Editing a nanobody against bacterial calpastatin

Target, possibly a single domain of the protein: MTNNNSYQDLYNLQRFVDAQEKVYKTVIDELKNAKKSSHWMWFIFPQINGLGKTSTSIFYSIKSIQEAKQYINHDLLGKRLKECVTILLTIEETSSEKIFGFPDCMKLKSSLTLFSEISDSDSIFYQGLNKFFRGSKDEKTLQILSTLER

Starting nanobody: QVQLQQSGGGLVQAGGSLRLSCAASGRTDLIIYIGWFRQAPGKEREFVGGIDWIPSTTTYADSVRGRFTISRDDAKATVYLQMNSLKPEDTAVYYCATARNLKGLTRPESYGIWGQGTQVTVSS

Co-folded model of the target and the binder:
Amino acid sequence: MTNNNSYQDLYNLQRFVDAQEKVYKTVIDELKNAKKSSHWMWFIFPQINGLGKTSTSIFYSIKSIQEAKQYINHDLLGKRLKECVTILLTIEETSSEKIFGFPDCMKLKSSLTLFSEISDSDSIFYQGLNKFFRGSKDEKTLQILSTLER
Amino acid sequence: QVQLQQSGGGLVQAGGSLRLSCAASGRTDLIIYIGWFRQAPGKEREFVGGIDWIPSTTTYADSVRGRFTISRDDAKATVYLQMNSLKPEDTAVYYCATARNLKGLTRPESYGIWGQGTQVTVSS
Repeated sequence: MTNNNSYQDLYNLQRFVDAQEKVYKTVIDELKNAKKSSHWMWFIFPQINGLGKTSTSIFYSIKSIQEAKQYINHDLLGKRLKECVTILLTIEETSSEKIFGFPDCMKLKSSLTLFSEISDSDSIFYQGLNKFFRGSKDEKTLQILSTLER
Repeated sequence: QVQLQQSGGGLVQAGGSLRLSCAASGRTDLIIYIGWFRQAPGKEREFVGGIDWIPSTTTYADSVRGRFTISRDDAKATVYLQMNSLKPEDTAVYYCATARNLKGLTRPESYGIWGQGTQVTVSS
């Protein structure tokens, strides 16, 4: 099949684009103020499937390494994820718990772990792990990734 | 990590124009806001304007709005301050700086790394 003028969204990444469209300005403002105060964690910092149990958490989970790679290489979604992490690296606050609260700070760790595993060793995702988690990675994320096709 | 090197400046007659440059080096991928400040003799540093990458916007102090324009060249990691319709009261040392606190961006205390400063003198 030839797709001259169309893009196939094999992983339904559109679900993230749709979720972010209404709130992305709010996300940026909250991160710049070093305080998350509204609900956007699942689709701004996605994590690997298998960690959350609610229907929302499952819907926005990343299902495979291939989906994670498509996410980070997506012109909009990859750019936005990198923007969010760049803000976090720039602000003075060093406590993820103060910024995100518990347990959302652990979702940050899981998301940074996922994307650090598919990026270069000095990536901004690993830099985020260094700043907020002393370089420690989320062990359950690593365990799940070890069972997936590379 | 980030270093800022300024260039441009000098002596110009009132009504003239100058362009200041602020070239960044080091971890330029982490720059998300650069502010311009100026300091006249005997006065405190005052905000002139700034440029934000996220989202891509510019902001100006009322005293320079419409006369000054901030732009950037990401390939050269350089920010410019284009100063038109210069007045003697624009005479000052001009500084660029990177923000470390993204709240209160008109205050010098919100900035961590400063350029070395460049003199602008506007004669009548």

The site was mostly helical, combining the target's nonpolar I28, I87 and L89 with polar K32, T90 and Q127, plus a loop carrying I91 and E92. In the starting nanobody's CDR1, R27 hydrogen-bonded to target Q127, while L30 and I32 lay against the target's 87–90 stretch. In CDR2, D52 formed a salt bridge with target K32, and I54 rested on target I28, E83 and I87. In CDR3, R100 paired with target E92, and L102 and K103 leaned on target K32 and N33, respectively.

All structures and binding outcomes here were computed, not measured. Numbering runs sequentially along each chain rather than by an antibody scheme, and edits always refer to the nanobody.

1. Here I32→V + G104→D raised predicted binding. The shorter V32 kept isoleucine's contacts with target I87 and T90 and added T86, perhaps by sitting more snugly against the helix. Position 104 in CDR3 made no lasting contact before or after. R100 traded its packing against target E92 for a hydrogen bond between their backbones. Both edits were carried forward.

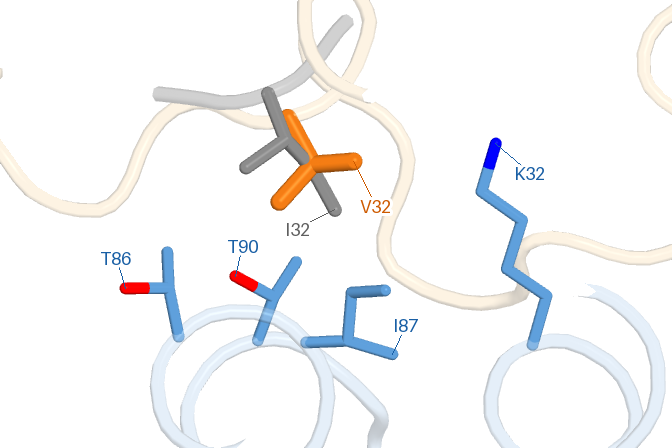
I32→V beside target K32, T86, I87 and T90, with the old side chain gray, the new one orange and target residues blue. Only one of the repeated predictions is pictured each time, with dashes for its possible hydrogen bonds; a bond that most other predictions lack is treated as absent in the text.

2. When R27→N + L102→F was introduced into the running best, predicted binding improved. Leucine had touched target K32 and I91, and the broader phenylalanine ring also reached T90, plausibly covering more nonpolar surface. N27 gave up arginine's hydrogen bond to target Q127, while the unedited N101 gained one to target E92. This mutant became the running best.

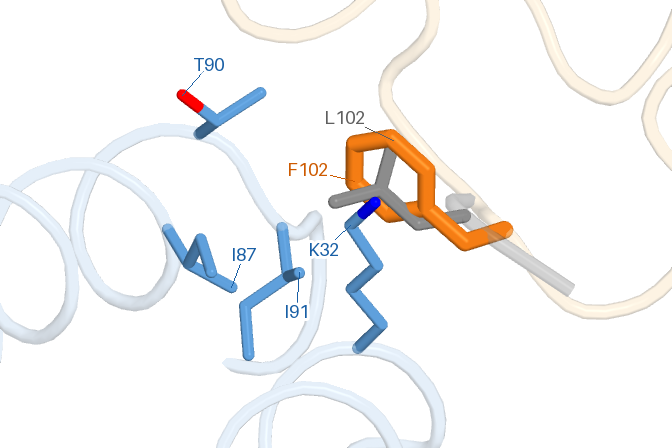
L102→F with target K32, I87, T90 and I91.

3. Per the model, V32→L + N101→L + F102→L greatly impaired recognition of the target. L32 kept valine's partners, but L102 held only target K32, losing T90 and I91. L101 still lay against target E92, although its hydrocarbon side chain could not make asparagine's hydrogen bond. R100's backbone bond to that glutamate also went, so a loosened CDR3 was the likely problem. The edits were dropped.

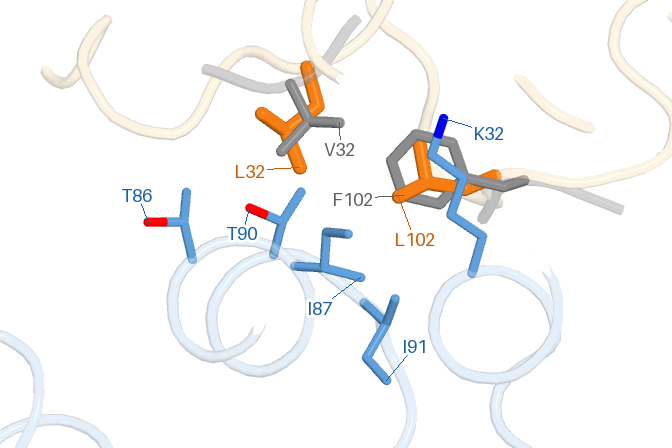
V32→L and F102→L with target K32, T86, I87, T90 and I91.

4. With V32→L + I54→F + N101→L, expected affinity fell sharply, and the mutant was set aside. No reliable bound arrangement emerged, so the new contacts were unknown. V32 and I54 had both touched target I87, and enlarging both may have crowded that helix. Leucine at 101 again removed a hydrogen-bonding group.

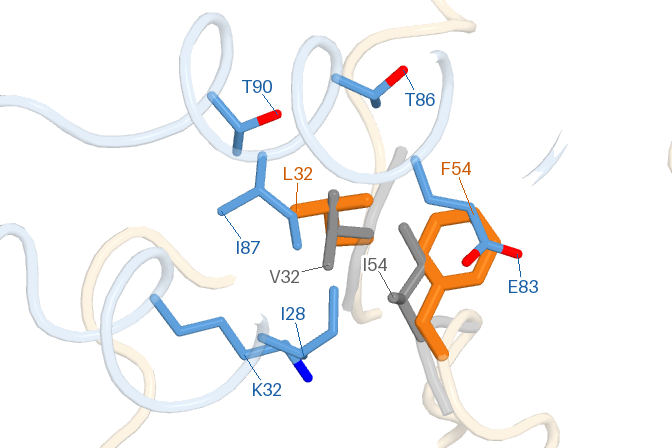
I54→F and V32→L with target I28, K32, E83, T86, I87 and T90.

5. Here I54→Q + R100→S + F102→Q lowered predicted binding drastically, and the running best stood. The mutant could not be placed on the target with confidence. Two nonpolar side chains that had covered target I28, I87 and I91 became polar, and serine lacked the charge for R100's salt bridge to target E92. Any of these could have mattered.

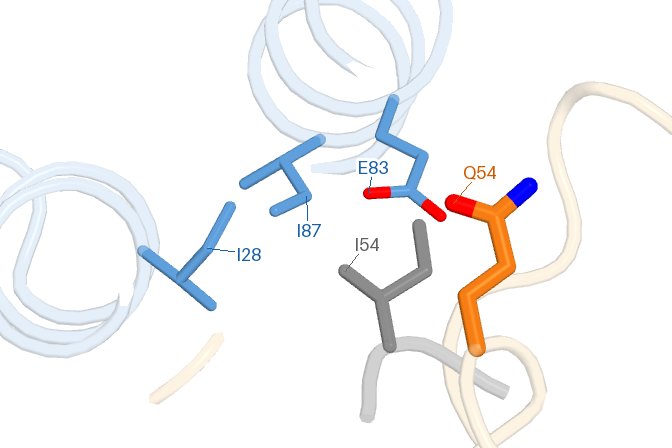
I54→Q, overlaid on the earlier design's pose, with target I28, E83 and I87.

6. When L30→K + V32→I went into the running best, modelled binding declined steeply. K30 kept the backbone hydrogen bond to target T90 and added a bond to Q127, but lost leucine's packing on L89. Isoleucine at 32 gave up target T86. The new polar contact apparently did not make up for the lost packing, and neither edit was kept.

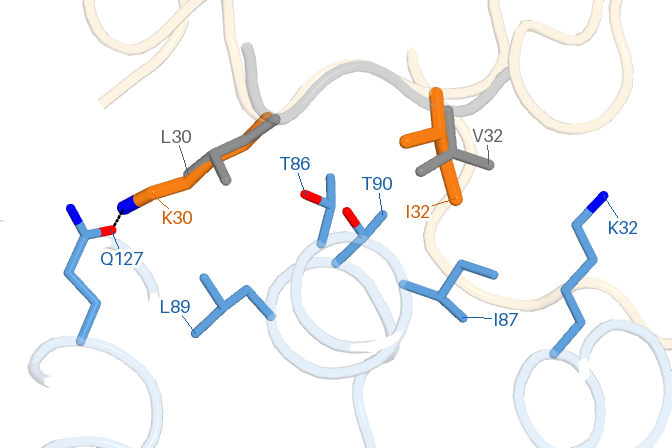
L30→K and V32→I with target K32, T86, I87, L89, T90 and Q127.

7. Per the model, P55→Q + A99→Q + N101→H probably did severe harm to recognition, so it was discarded. There was no trustworthy pose to inspect. P55 in CDR2 and A99 in CDR3 had only grazed target K32 and T90, respectively, whereas N101 had hydrogen-bonded to target E92. Losing that bond, adding bulk or removing proline's backbone restraint were all possible causes.

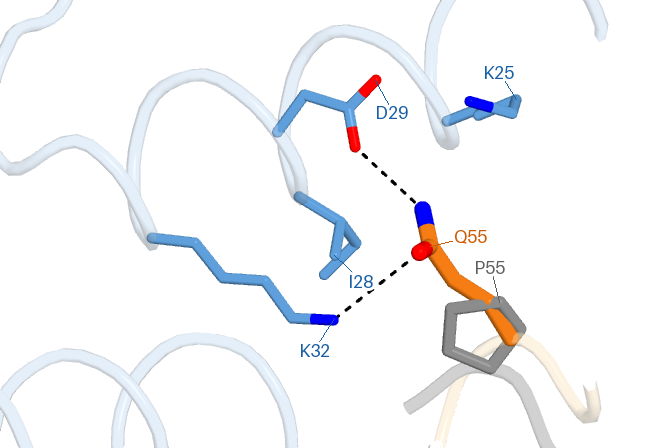
P55→Q with the target's K25, I28, D29 and K32.

8. With D29→E + L30→I + R107→K, expected affinity increased. The nanobody's D29 had only brushed target T86, but glutamate, one carbon longer, lay against target I124 and hydrogen-bonded to Q127. N27 gained a bond to that glutamine too. I30 preserved leucine's contacts with target L89 and T90, and position 107 in CDR3 still had no stable partner. Glutamate's reach was a plausible explanation, though it was not tested alone. All three edits were carried forward.

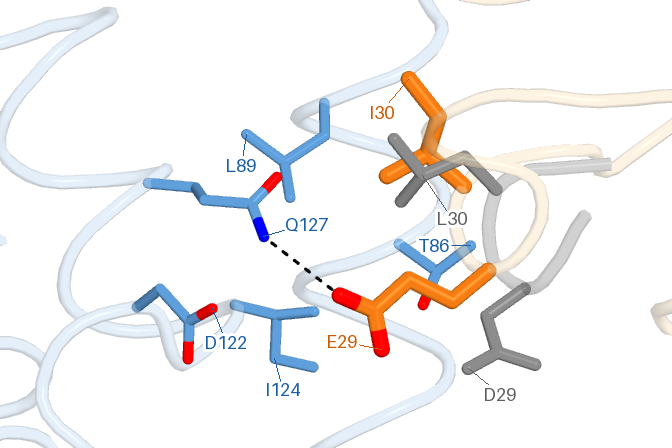
L30→I and D29→E with target T86, L89, D122, I124 and Q127.

9. Here N27→R + V32→T + F102→W lowered predicted binding by a wide margin. R27 still bonded to target Q127, and W102 kept phenylalanine's partners. Threonine, valine's polar look-alike, stayed on target T86 and hydrogen-bonded to T90 but lost I87, while E29 came off target I124. Reduced contact with those two isoleucines may have been the cost. The running best was unchanged.

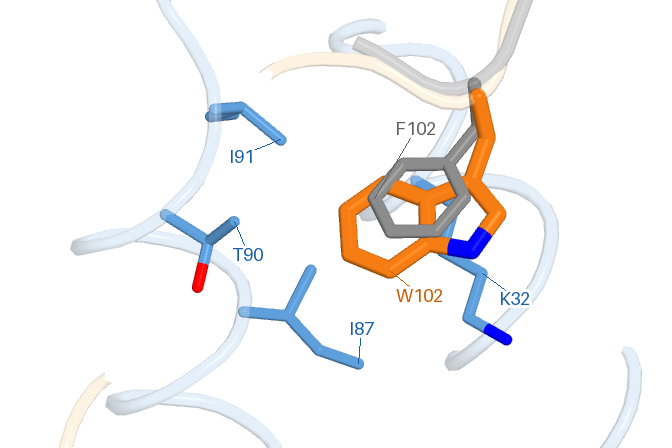
F102→W with target K32, I87, T90 and I91.

10. When E29→N + V32→Y + R100→L was introduced, predicted binding dropped heavily, and the edits were abandoned. The shorter N29 lost target I124 and the hydrogen bond to Q127. L100 retained the backbone bond to target E92, but neither the packing nor the salt bridge. Y32 kept valine's partners despite its bulk, so the visible losses were at 29 and 100.

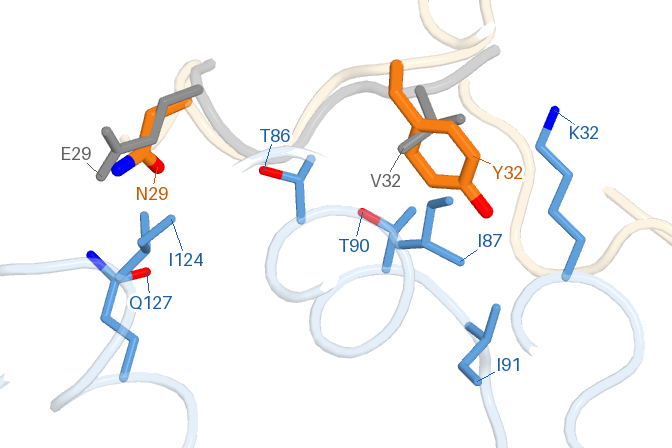
V32→Y and E29→N with target K32, T86, I87, T90, I91, I124 and Q127.

11. Per the model, N27→R + F102→V strongly impaired recognition and was not retained. R27 kept the bond to target Q127, but the small V102 reached only target K32. Elsewhere, E29 lost target I124, V32 lost target I87, and I54 lost a contact it had acquired with target T86. Removing the ring may have loosened the whole fit, although E29 had also lost that contact in the earlier mutant that restored R27.

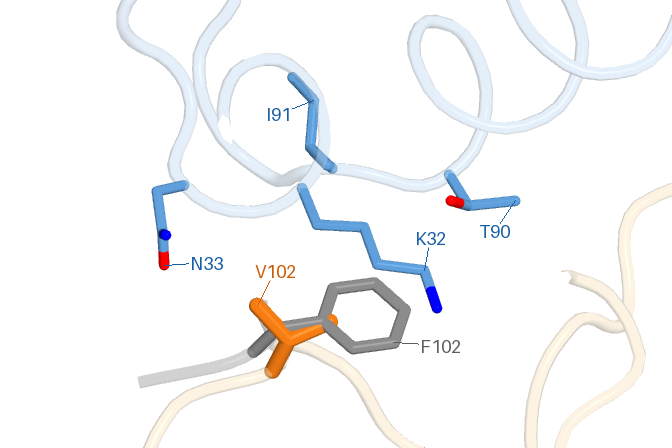
F102→V with target K32, N33, T90 and I91.

12. With I30→L + D52→P, expected affinity decreased greatly, and no dependable pose was found. Leucine at 30 had served in earlier running bests, contacting target L89 and T90, which made proline the likelier culprit. It removed the charge that paired with target K32 and could have distorted CDR2. Both edits were dropped.

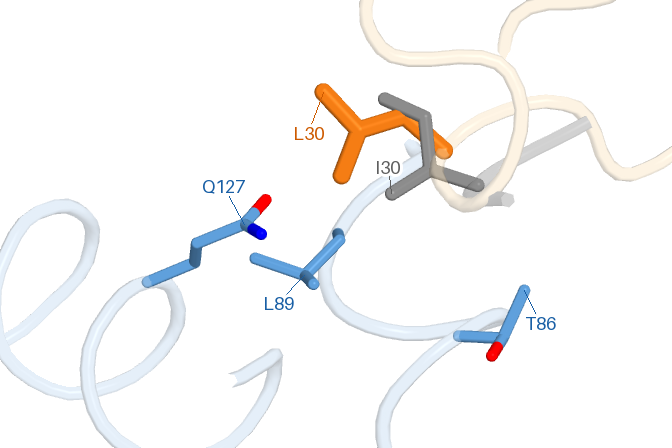
I30→L, overlaid on the earlier design's pose, with target T86, L89 and Q127.

13. Here D52→N + I54→L lowered predicted binding substantially, despite looking conservative. Neutral N52 could not form aspartate's salt bridge and scarcely met target K32. L54 kept the backbone bond to that lysine and the packing on target E83 and I87, but lost I28 and T86. Both charge and branching probably mattered, and the running best stayed.

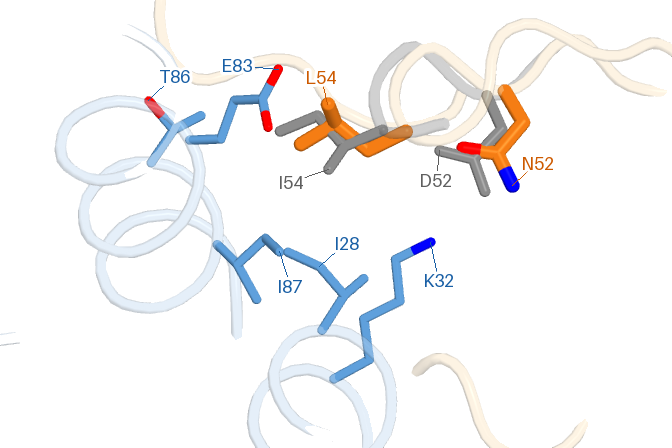
I54→L and D52→N with target I28, K32, E83, T86 and I87.

14. When I30→Y + V32→I + F102→V entered the running best, modelled binding declined sharply, and the mutant was rejected. Its placement was too uncertain to read contacts from. All three original residues had touched target T90. Isoleucine at 32 and valine at 102 had each made fewer contacts in earlier mutants, and tyrosine may have been too bulky beside target L89.

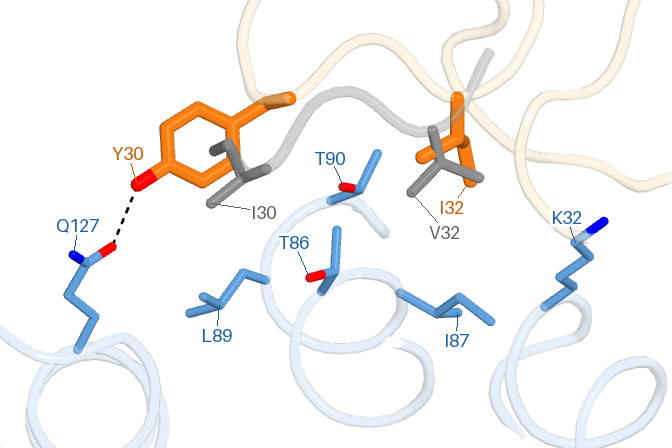
I30→Y and V32→I with target K32, T86, I87, L89, T90 and Q127.

15. Per the model, E29→S + A99→G + N101→S probably weakened recognition greatly. S29 lost the bond to target Q127 and only skimmed T86 and I124. S101 no longer held target E92, while G99, like alanine, just grazed target T90. The nanobody's Y33 gained packing on that threonine, but V32 lost target I87 and I54 lost target T86. The serines were presumably too short, and the edits were not kept.

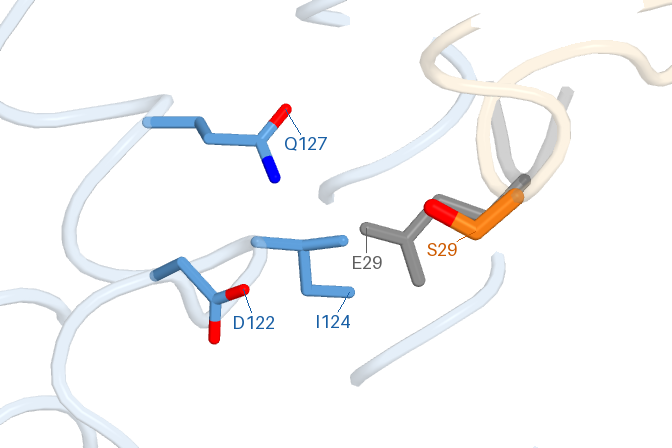
E29→S with target D122, I124 and Q127.

The overall best was mutant 8, carrying R27→N + D29→E + L30→I + I32→V + L102→F + G104→D + R107→K. It had a confidently modelled interface and was predicted to bind far better than the starting nanobody.

Final nanobody: QVQLQQSGGGLVQAGGSLRLSCAASGNTEIIVYIGWFRQAPGKEREFVGGIDWIPSTTTYADSVRGRFTISRDDAKATVYLQMNSLKPEDTAVYYCATARNFKDLTKPESYGIWGQGTQVTVSS

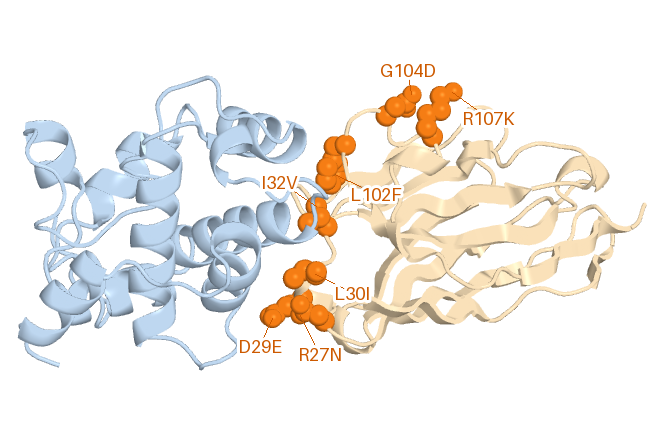
The whole final complex, with the target pale blue, the nanobody pale orange and side chains that differ from the start as orange spheres.

Because edits always came in groups, the preferences at single positions are inferences. The predictions favored a closely fitted nonpolar center: I30 on target L89, compact V32 on target T86, I87 and T90, I54 spanning target I28, E83, T86 and I87, and F102 across target K32, T90 and I91.

Around that center, they favored polar side chains with matching charge and reach. D52 paired with target K32, R100 and N101 held target E92, and N27 and E29 shared target Q127, with E29 also covering I124. D104 and K107 had no clear interface role.

The predictions argued against removing either salt bridge, shortening 29 or losing the hydrogen bond from 101. They also disfavored replacing V32, I54 or F102, even with close relatives. New contacts did not appear to compensate when the existing nonpolar packing was lost.